How does a protein grip a surface where exposed strands mix aromatic and aliphatic side chains with long, positively charged ones? It has to cover the greasy patches, find partners for backbone groups and accommodate the charges, all at once. Here the surface belongs to an HTH arsR-type domain-containing protein, and the binder is a nanobody. All structures and effects described come from computation, not from experiment.

Target sequence: MASSPPTPPPSDPSGQYSFEGIDRVLHEKARLGILTSLLAHRDGLVFGTLRDLCTLTDGNLSRHLTTLQEAGLVEIWKGYKGRRPQTLVRLTTDGRKRFLEYLNLLESIVASALSVATPEQKAEPTPKERVGWSPA

Starting nanobody: QVQLVETGGGLVQAGGSLRLSCATSGFTVSSYTMGWYRQAPGKERELVASIGPDDLMLYADSVKGRFTISRDNAKNTISLEMNSLKPDDTAVYYCNIDDTSGNRYSNWGQGTQVTVSS

In silico complex, binder last:
């Protein structure tokens, strides 16, 4: 008497919502802001500018940059502006590629979540004010 | 047409000094981040130092404290003062625009050889 091989499982694989492809180094609020800022500035950003764009403290930014550098996502250059020490941060080639892959993964997750929510009535937010002017 | 001409290389003993110069035409050096690069035999070309329009100067860890980049806007040149030279600094040195546009790696000059003997 053979116990038969199991029927094919339902199409719901184990770990469907574990999101194993999400890289924890990339999936963090402050680091998302840092990486997005660097994506927009191909030549890099100096520490103070990056701190201000991301609304981080010096210590907090420094800690995140260490994590990103150790992961190979950013490179850090030291130098001067006049006599003032400066630190420049920019994405590595690999870091740019990995961050874009991460964004594509998030897009998939958003699309999947939205497909499960339809045709459920999504509450449109209360009407937003429309700005219908163009500057001269 | 963009042109980049590197000069000032030569043979020096370890601990010695050299000053490289980069004559440019076809663009205004003060409008771009400009870099000095080097390529040793069998290695990839690497950025050594850069200077931006805002005078931000950056250095690779291997040369920090020994090399100084500068720009002369009136002459449209950049320079690299190299002190305390080591045999590991032996390479062909190039200047170029240091950005991610195609110009950084498509408009290389002939370079200038720096050889540091022990």
């Amino acid at each position: 008497m053979a116990s038969s091989p199991p029927t094919p499982p339902p199409s719901d694989p184990s770990g469907q919502y574990s999101f194993e492809g999400i890289d924890r180094v990339l999936h963090e609020k402050a680091r998302l802001g840092i990486l997005t800022s660097l994506l927009a500035h191909r030549d890099g950003l100096v520490f103070g500018t990056l701190r201000d764009l991301c609304t981080l403290t010096d210590g907090n930014l420094s800690r995140h940059l260490t994590t990103l550098q150790e992961a190979g996502l950013v490179e850090i250059w030291k130098g001067y502006k006049g006599r003032r020490p400066q630190t420049l941060v920019r994405l590595t080639t690999d870091g740019r590629k990995r961050f874009l892959e991460y964004l594509n993964l998030l897009e998939s997750i958003v699309a999947s979540a939205l497909s499960v929510a339809t045709p459920e009535q999504k509450a449109e937010p209360t009407p937003k004010e429309r700005v219908g002017w163009s500057p001269a | 047409q963009v042109q980049l001409v590197e000069t000032g290389g030569g043979l020096v003993q370890a601990g010695g000094s050299l000053r490289l110069s980069c004559a440019t035409s076809g663009f205004t050096v003060s409008s771009y981040t400009m870099g000095w690069y080097r390529q040793a035999p069998g290695k990839e070309r690497e950025l050594v130092a850069s200077i931006g329009p805002d005078d931000l100067m950056l250095y690779a860890d291997s040369v920090k404290g020994r090399f100084t980049i500068s720009r002369d806007n009136a002459k449209n040149t950049i320079s690299l003062e190299m002190n305390s030279l080591k045999p590991d600094d032996t390479a062909v040195y190039y200047c170029n625009i240091d950005d991610t546009s195609g110009n950084r790696y498509s408009n290389w000059g002939q370079g200038t050889q720096v050889t540091v003997s022990s």

Residues are numbered sequentially along each chain, not by an antibody scheme. Every mutation is in the binder, and each design is compared with the working design, the best one so far.

## Design 1: R104S

The binder's R104, in CDR3, lies near the like-charged target R90. What does R104S do to predicted affinity?

It leaves it about unchanged. Serine makes no steady target contact, while the binder's K64 gains packing against target K78. The pairing of positive charges apparently costs little, and the starting nanobody remains the working design.

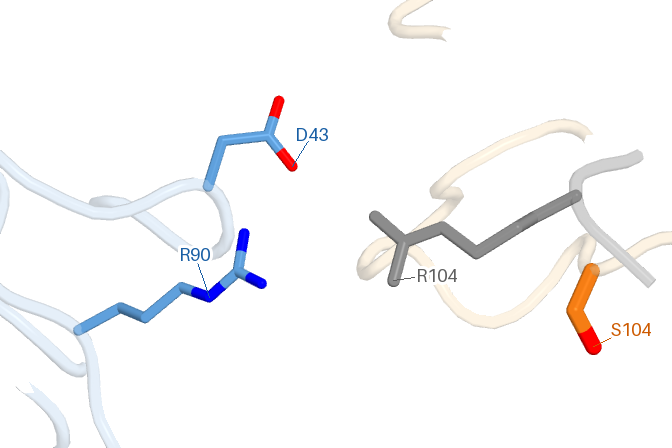
R104S near target D43 and R90, with the old side chain gray, the new one orange and target residues blue. In every panel, a dashed line is a polar contact in that particular model; only those that persist from model to model count as bonds in the text.

## Design 2: L56Y

In CDR2, L56 rests against target Q86. How does L56Y affect modelled binding?

It impairs binding and is dropped. No reliable placement on the target emerges, so the new contacts are unknown. A rigid aromatic ring may fit this spot less well than leucine.

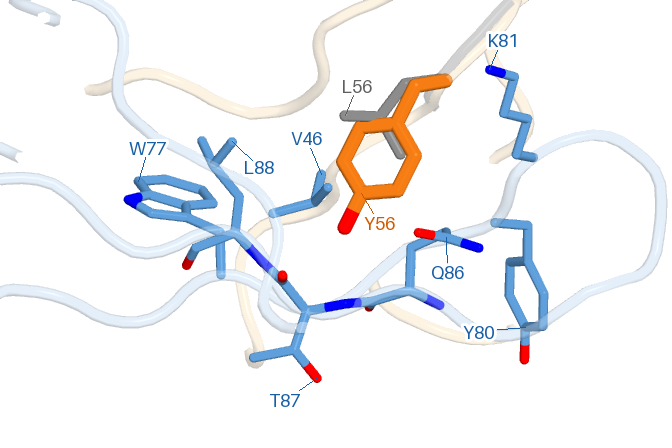
L56Y laid onto the earlier pose, with target residues including Y80, K81, Q86 and L88.

## Design 3: L58Y

The CDR2 residue L58 packs against target W77 and L88. Is there any predicted benefit from L58Y?

None; it is a liability and is not kept. The binding arrangement becomes uncertain. Tyrosine's bulk, or its hydroxyl, may be awkward on this hydrophobic patch.

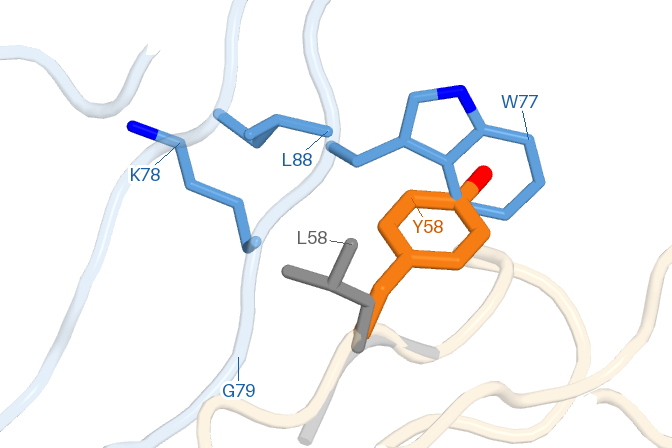
L58Y laid onto the earlier pose, beside target W77, K78, G79 and L88.

## Design 4: M57D

The backbone of M57, in CDR2, hydrogen-bonds to that of target Y80. Does M57D improve computed binding?

No, it makes binding worse, leaves the pose in doubt and is discarded. Aspartate has the same backbone groups, so that bond alone does not explain the result. Its low preference for strand geometry could contribute.

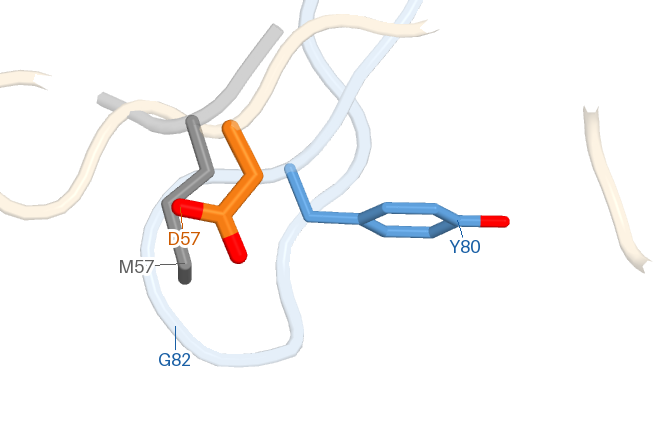
M57D with target Y80 and G82.

## Design 5: L58F

Is L58F, replacing the leucine that meets target W77 and L88, predicted to harm or help the complex?

It harms it, yields no trustworthy pose and is set aside. Phenylalanine lacks tyrosine's hydroxyl yet also loses, which points to ring size or shape as the likelier trouble.

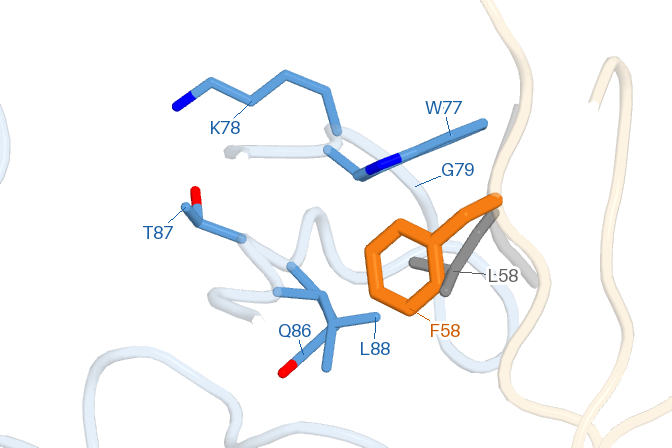
L58F with target residues including W77, Q86 and L88.

## Design 6: D54E

In CDR2, D54 packs against target K81 and forms a salt bridge with it. Would you expect D54E to be a gain or a loss for binding?

Seemingly a loss, so D54 stays. The model cannot place this variant with confidence. Glutamate keeps the charge but reaches one carbon farther, suggesting that geometry matters too.

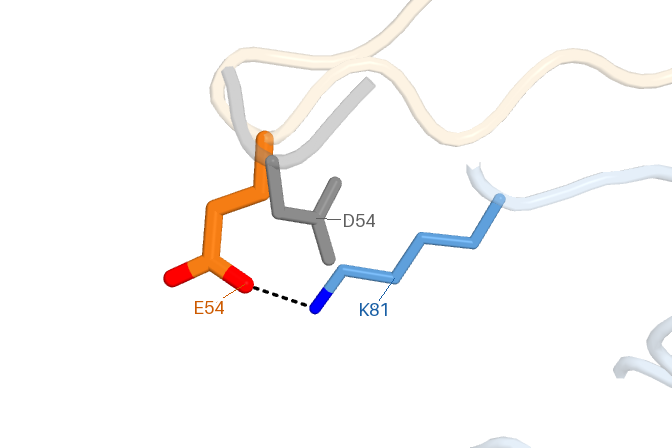
D54E with target K81.

## Design 7: G102R

G102, in CDR3, has no steady contact with the target. What does G102R do to predicted affinity?

It raises it, and this becomes the working design. The arginine sits near target R42, and the binder's K64 now packs against target Y80. Bringing like charges together would normally be unfavorable, so the contacts do not readily explain the gain.

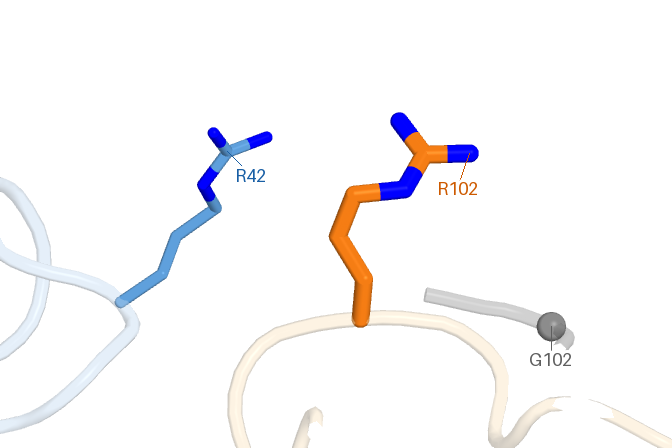
G102R near target R42, with the old binder laid onto the new pose.

## Design 8: L58Q

How does L58Q, at the leucine lying against target W77 and L88, affect modelled binding?

It impairs binding severely and is rejected. No dependable pose is found. Glutamine is close to leucine in size but polar, so the patch probably needs hydrophobicity as well as fit.

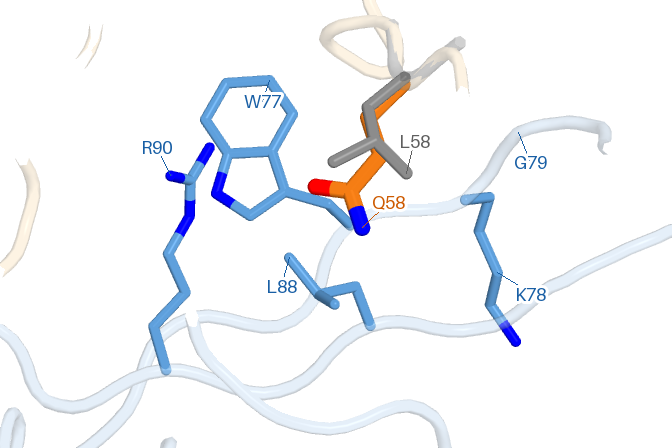
L58Q laid onto the earlier pose, with target residues including W77, L88 and R90.

## Design 9: D54S

D54 is the salt-bridge partner of target K81. Is any binding benefit predicted from D54S?

None; it is a major liability, with an unsettled pose, and is dropped. Serine is short and neutral and cannot form the bridge. Taken with D54E, this suggests that both aspartate's charge and its length matter.

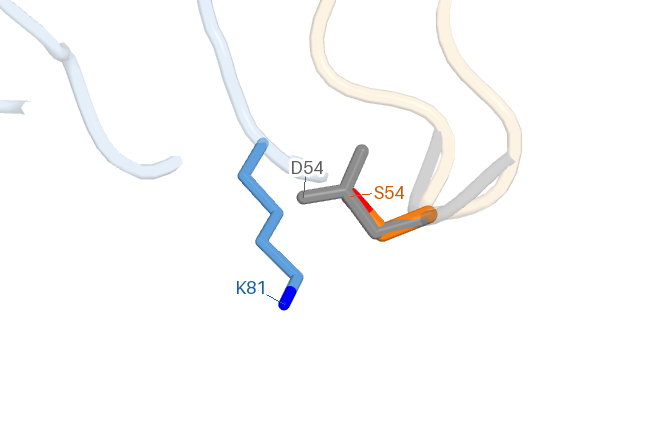
D54S with target K81.

## Design 10: L58K+T100I

L58 covers target W77 and L88, while T100, in CDR3, only grazes target R42 and R90. Does L58K+T100I improve computed binding?

No, it makes binding much worse and is not retained. The complex is too uncertain to read contacts from. A charge on the hydrophobic patch is a plausible cause, given the other losses at position 58, but the two mutations cannot be judged separately.

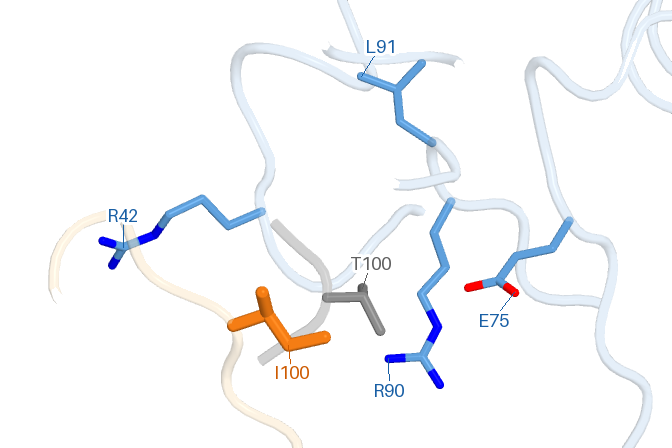
T100I laid onto the earlier pose, near target R42, E75, R90 and L91.

## Design 11: T33P+D55G

T33, in CDR1, makes no steady target contact, and D55, in CDR2, brushes target Y80 and K81. Is T33P+D55G predicted to be harmful or helpful?

Very helpful, and both mutations join G102R in the working design. P33 lightly touches target D43, and G55 still brushes Y80 and K81. Elsewhere, the binder's L56 gains packing on target L88, its T100 gains a backbone hydrogen bond to target T93, and its D99 is no longer close to the like-charged target D43.

Proline restricts a backbone and glycine permits unusual turns, so the loops may seat better. Neither mutation can be credited alone.

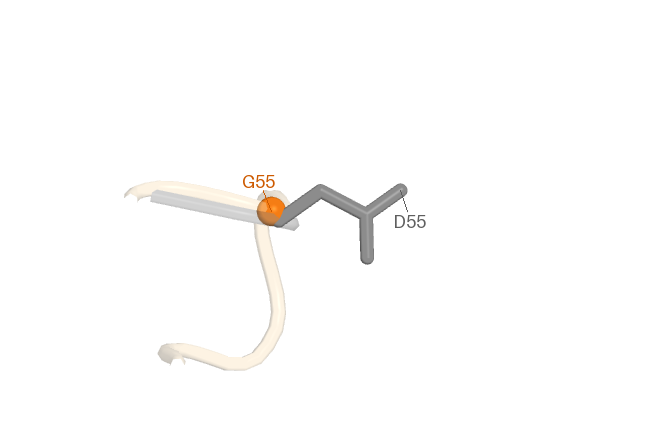
D55G, with no target residue close enough to be drawn.

## Design 12: T100A

T100 now hydrogen-bonds to target E75, besides its backbone bond with target T93. Is T100A a predicted gain or loss?

Seemingly neither, so threonine stays. Alanine keeps only slight contact with T93. These hydrogen bonds may add little because water can satisfy the same groups.

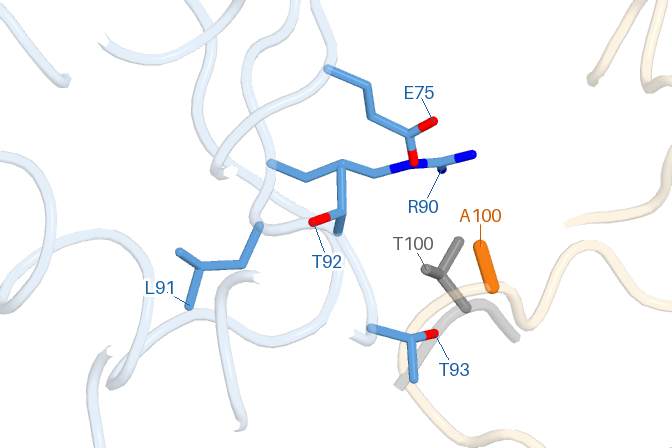
T100A with target residues including E75, R90 and T93.

## Design 13: N103R

N103, in CDR3, has no lasting contact with the target. What does N103R do to expected affinity?

It leaves it roughly unchanged and is not adopted. Arginine finds no steady partner either, so extra length and positive charge seem to offer nothing here.

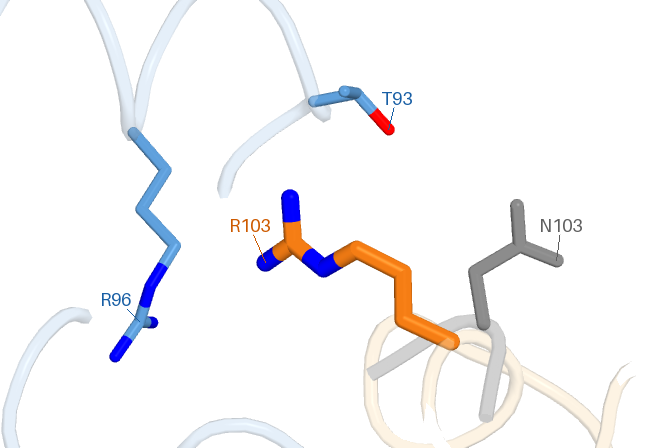
N103R with target T93 and R96.

## Design 14: L58Y

L58 still packs against target W77 and L88. How does L58Y affect modelled binding now that the working design carries T33P+D55G+G102R?

It impairs binding greatly and is discarded, again without a credible pose. The changes elsewhere apparently have not made room for a ring.

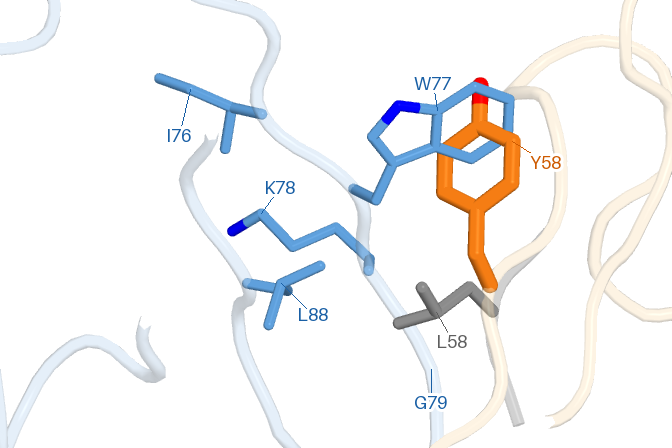
L58Y laid onto the earlier pose, with target residues including W77, G79 and L88.

## Design 15: Y59F

Y59, in CDR2, shares a backbone-to-backbone hydrogen bond with target K78. Is there any predicted benefit from Y59F?

No real benefit or harm, and tyrosine stays. F59 preserves the bond, although the binder's K64 loses its packing on target Y80. The hydroxyl appears dispensable, as fits a contact made through the main chain.

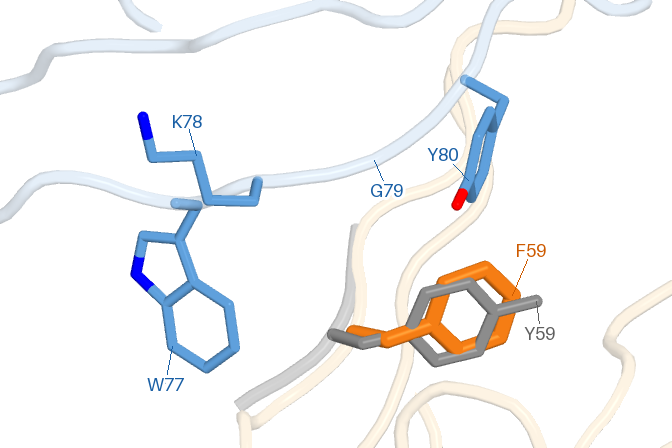
Y59F with target W77, K78, G79 and Y80.

## Design 16: G52L

G52, in CDR2, makes no steady contact with the target. Does G52L improve computed binding?

Yes, and it enters the working design. L52 packs against target L88, while the binder's D54 gains a backbone hydrogen bond to target K81 and its L56 gains packing on that lysine. Leucine probably fills space that glycine leaves empty, extending the hydrophobic contact.

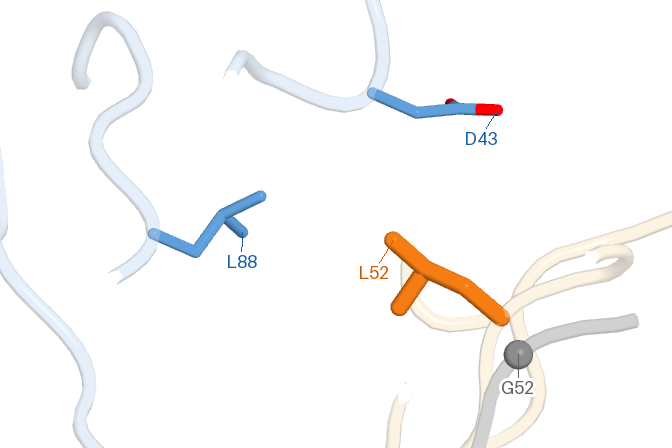
G52L with target D43 and L88.

## What the predictions favor

The best design overall carries T33P+G52L+D55G+G102R and is predicted to bind far better than the start, with a confidently modelled interface.

Final nanobody: QVQLVETGGGLVQAGGSLRLSCATSGFTVSSYPMGWYRQAPGKERELVASILPDGLMLYADSVKGRFTISRDNAKNTISLEMNSLKPDDTAVYYCNIDDTSRNRYSNWGQGTQVTVSS

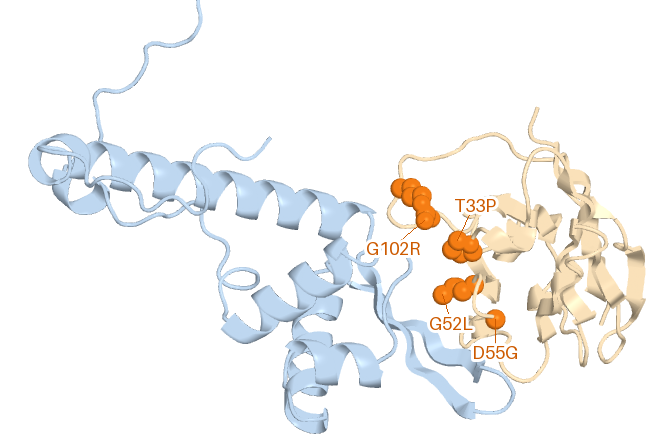
The whole final complex, with the target pale blue, the binder pale orange and side chains that differ from the start as orange spheres.

The predictions favor an interface built around CDR2. The binder's M57 and Y59 pair their backbones with target Y80 and K78, and its L52, L56 and L58 gather around target L88. Target W77 is covered by L58 and the framework residues L47 and A60. At the binder's position 54, aspartate is preferred as the partner for target K81.

Around this core, the binder's P33 packs against target D43, and its R102 forms a salt bridge with D43 in the final model, despite lying near target R42. The binder's D98 pairs with target R90. Proline 33 and glycine 55 are favored as a pair, while the mutations tried singly at 59, 100, 103 and 104 matter little.

The computed results argue against aromatic or polar replacements for L58, tyrosine at 56, aspartate at 57, and lengthening or neutralizing D54. They favor keeping those residues and adding aliphatic bulk at position 52, where there is room beside target L88.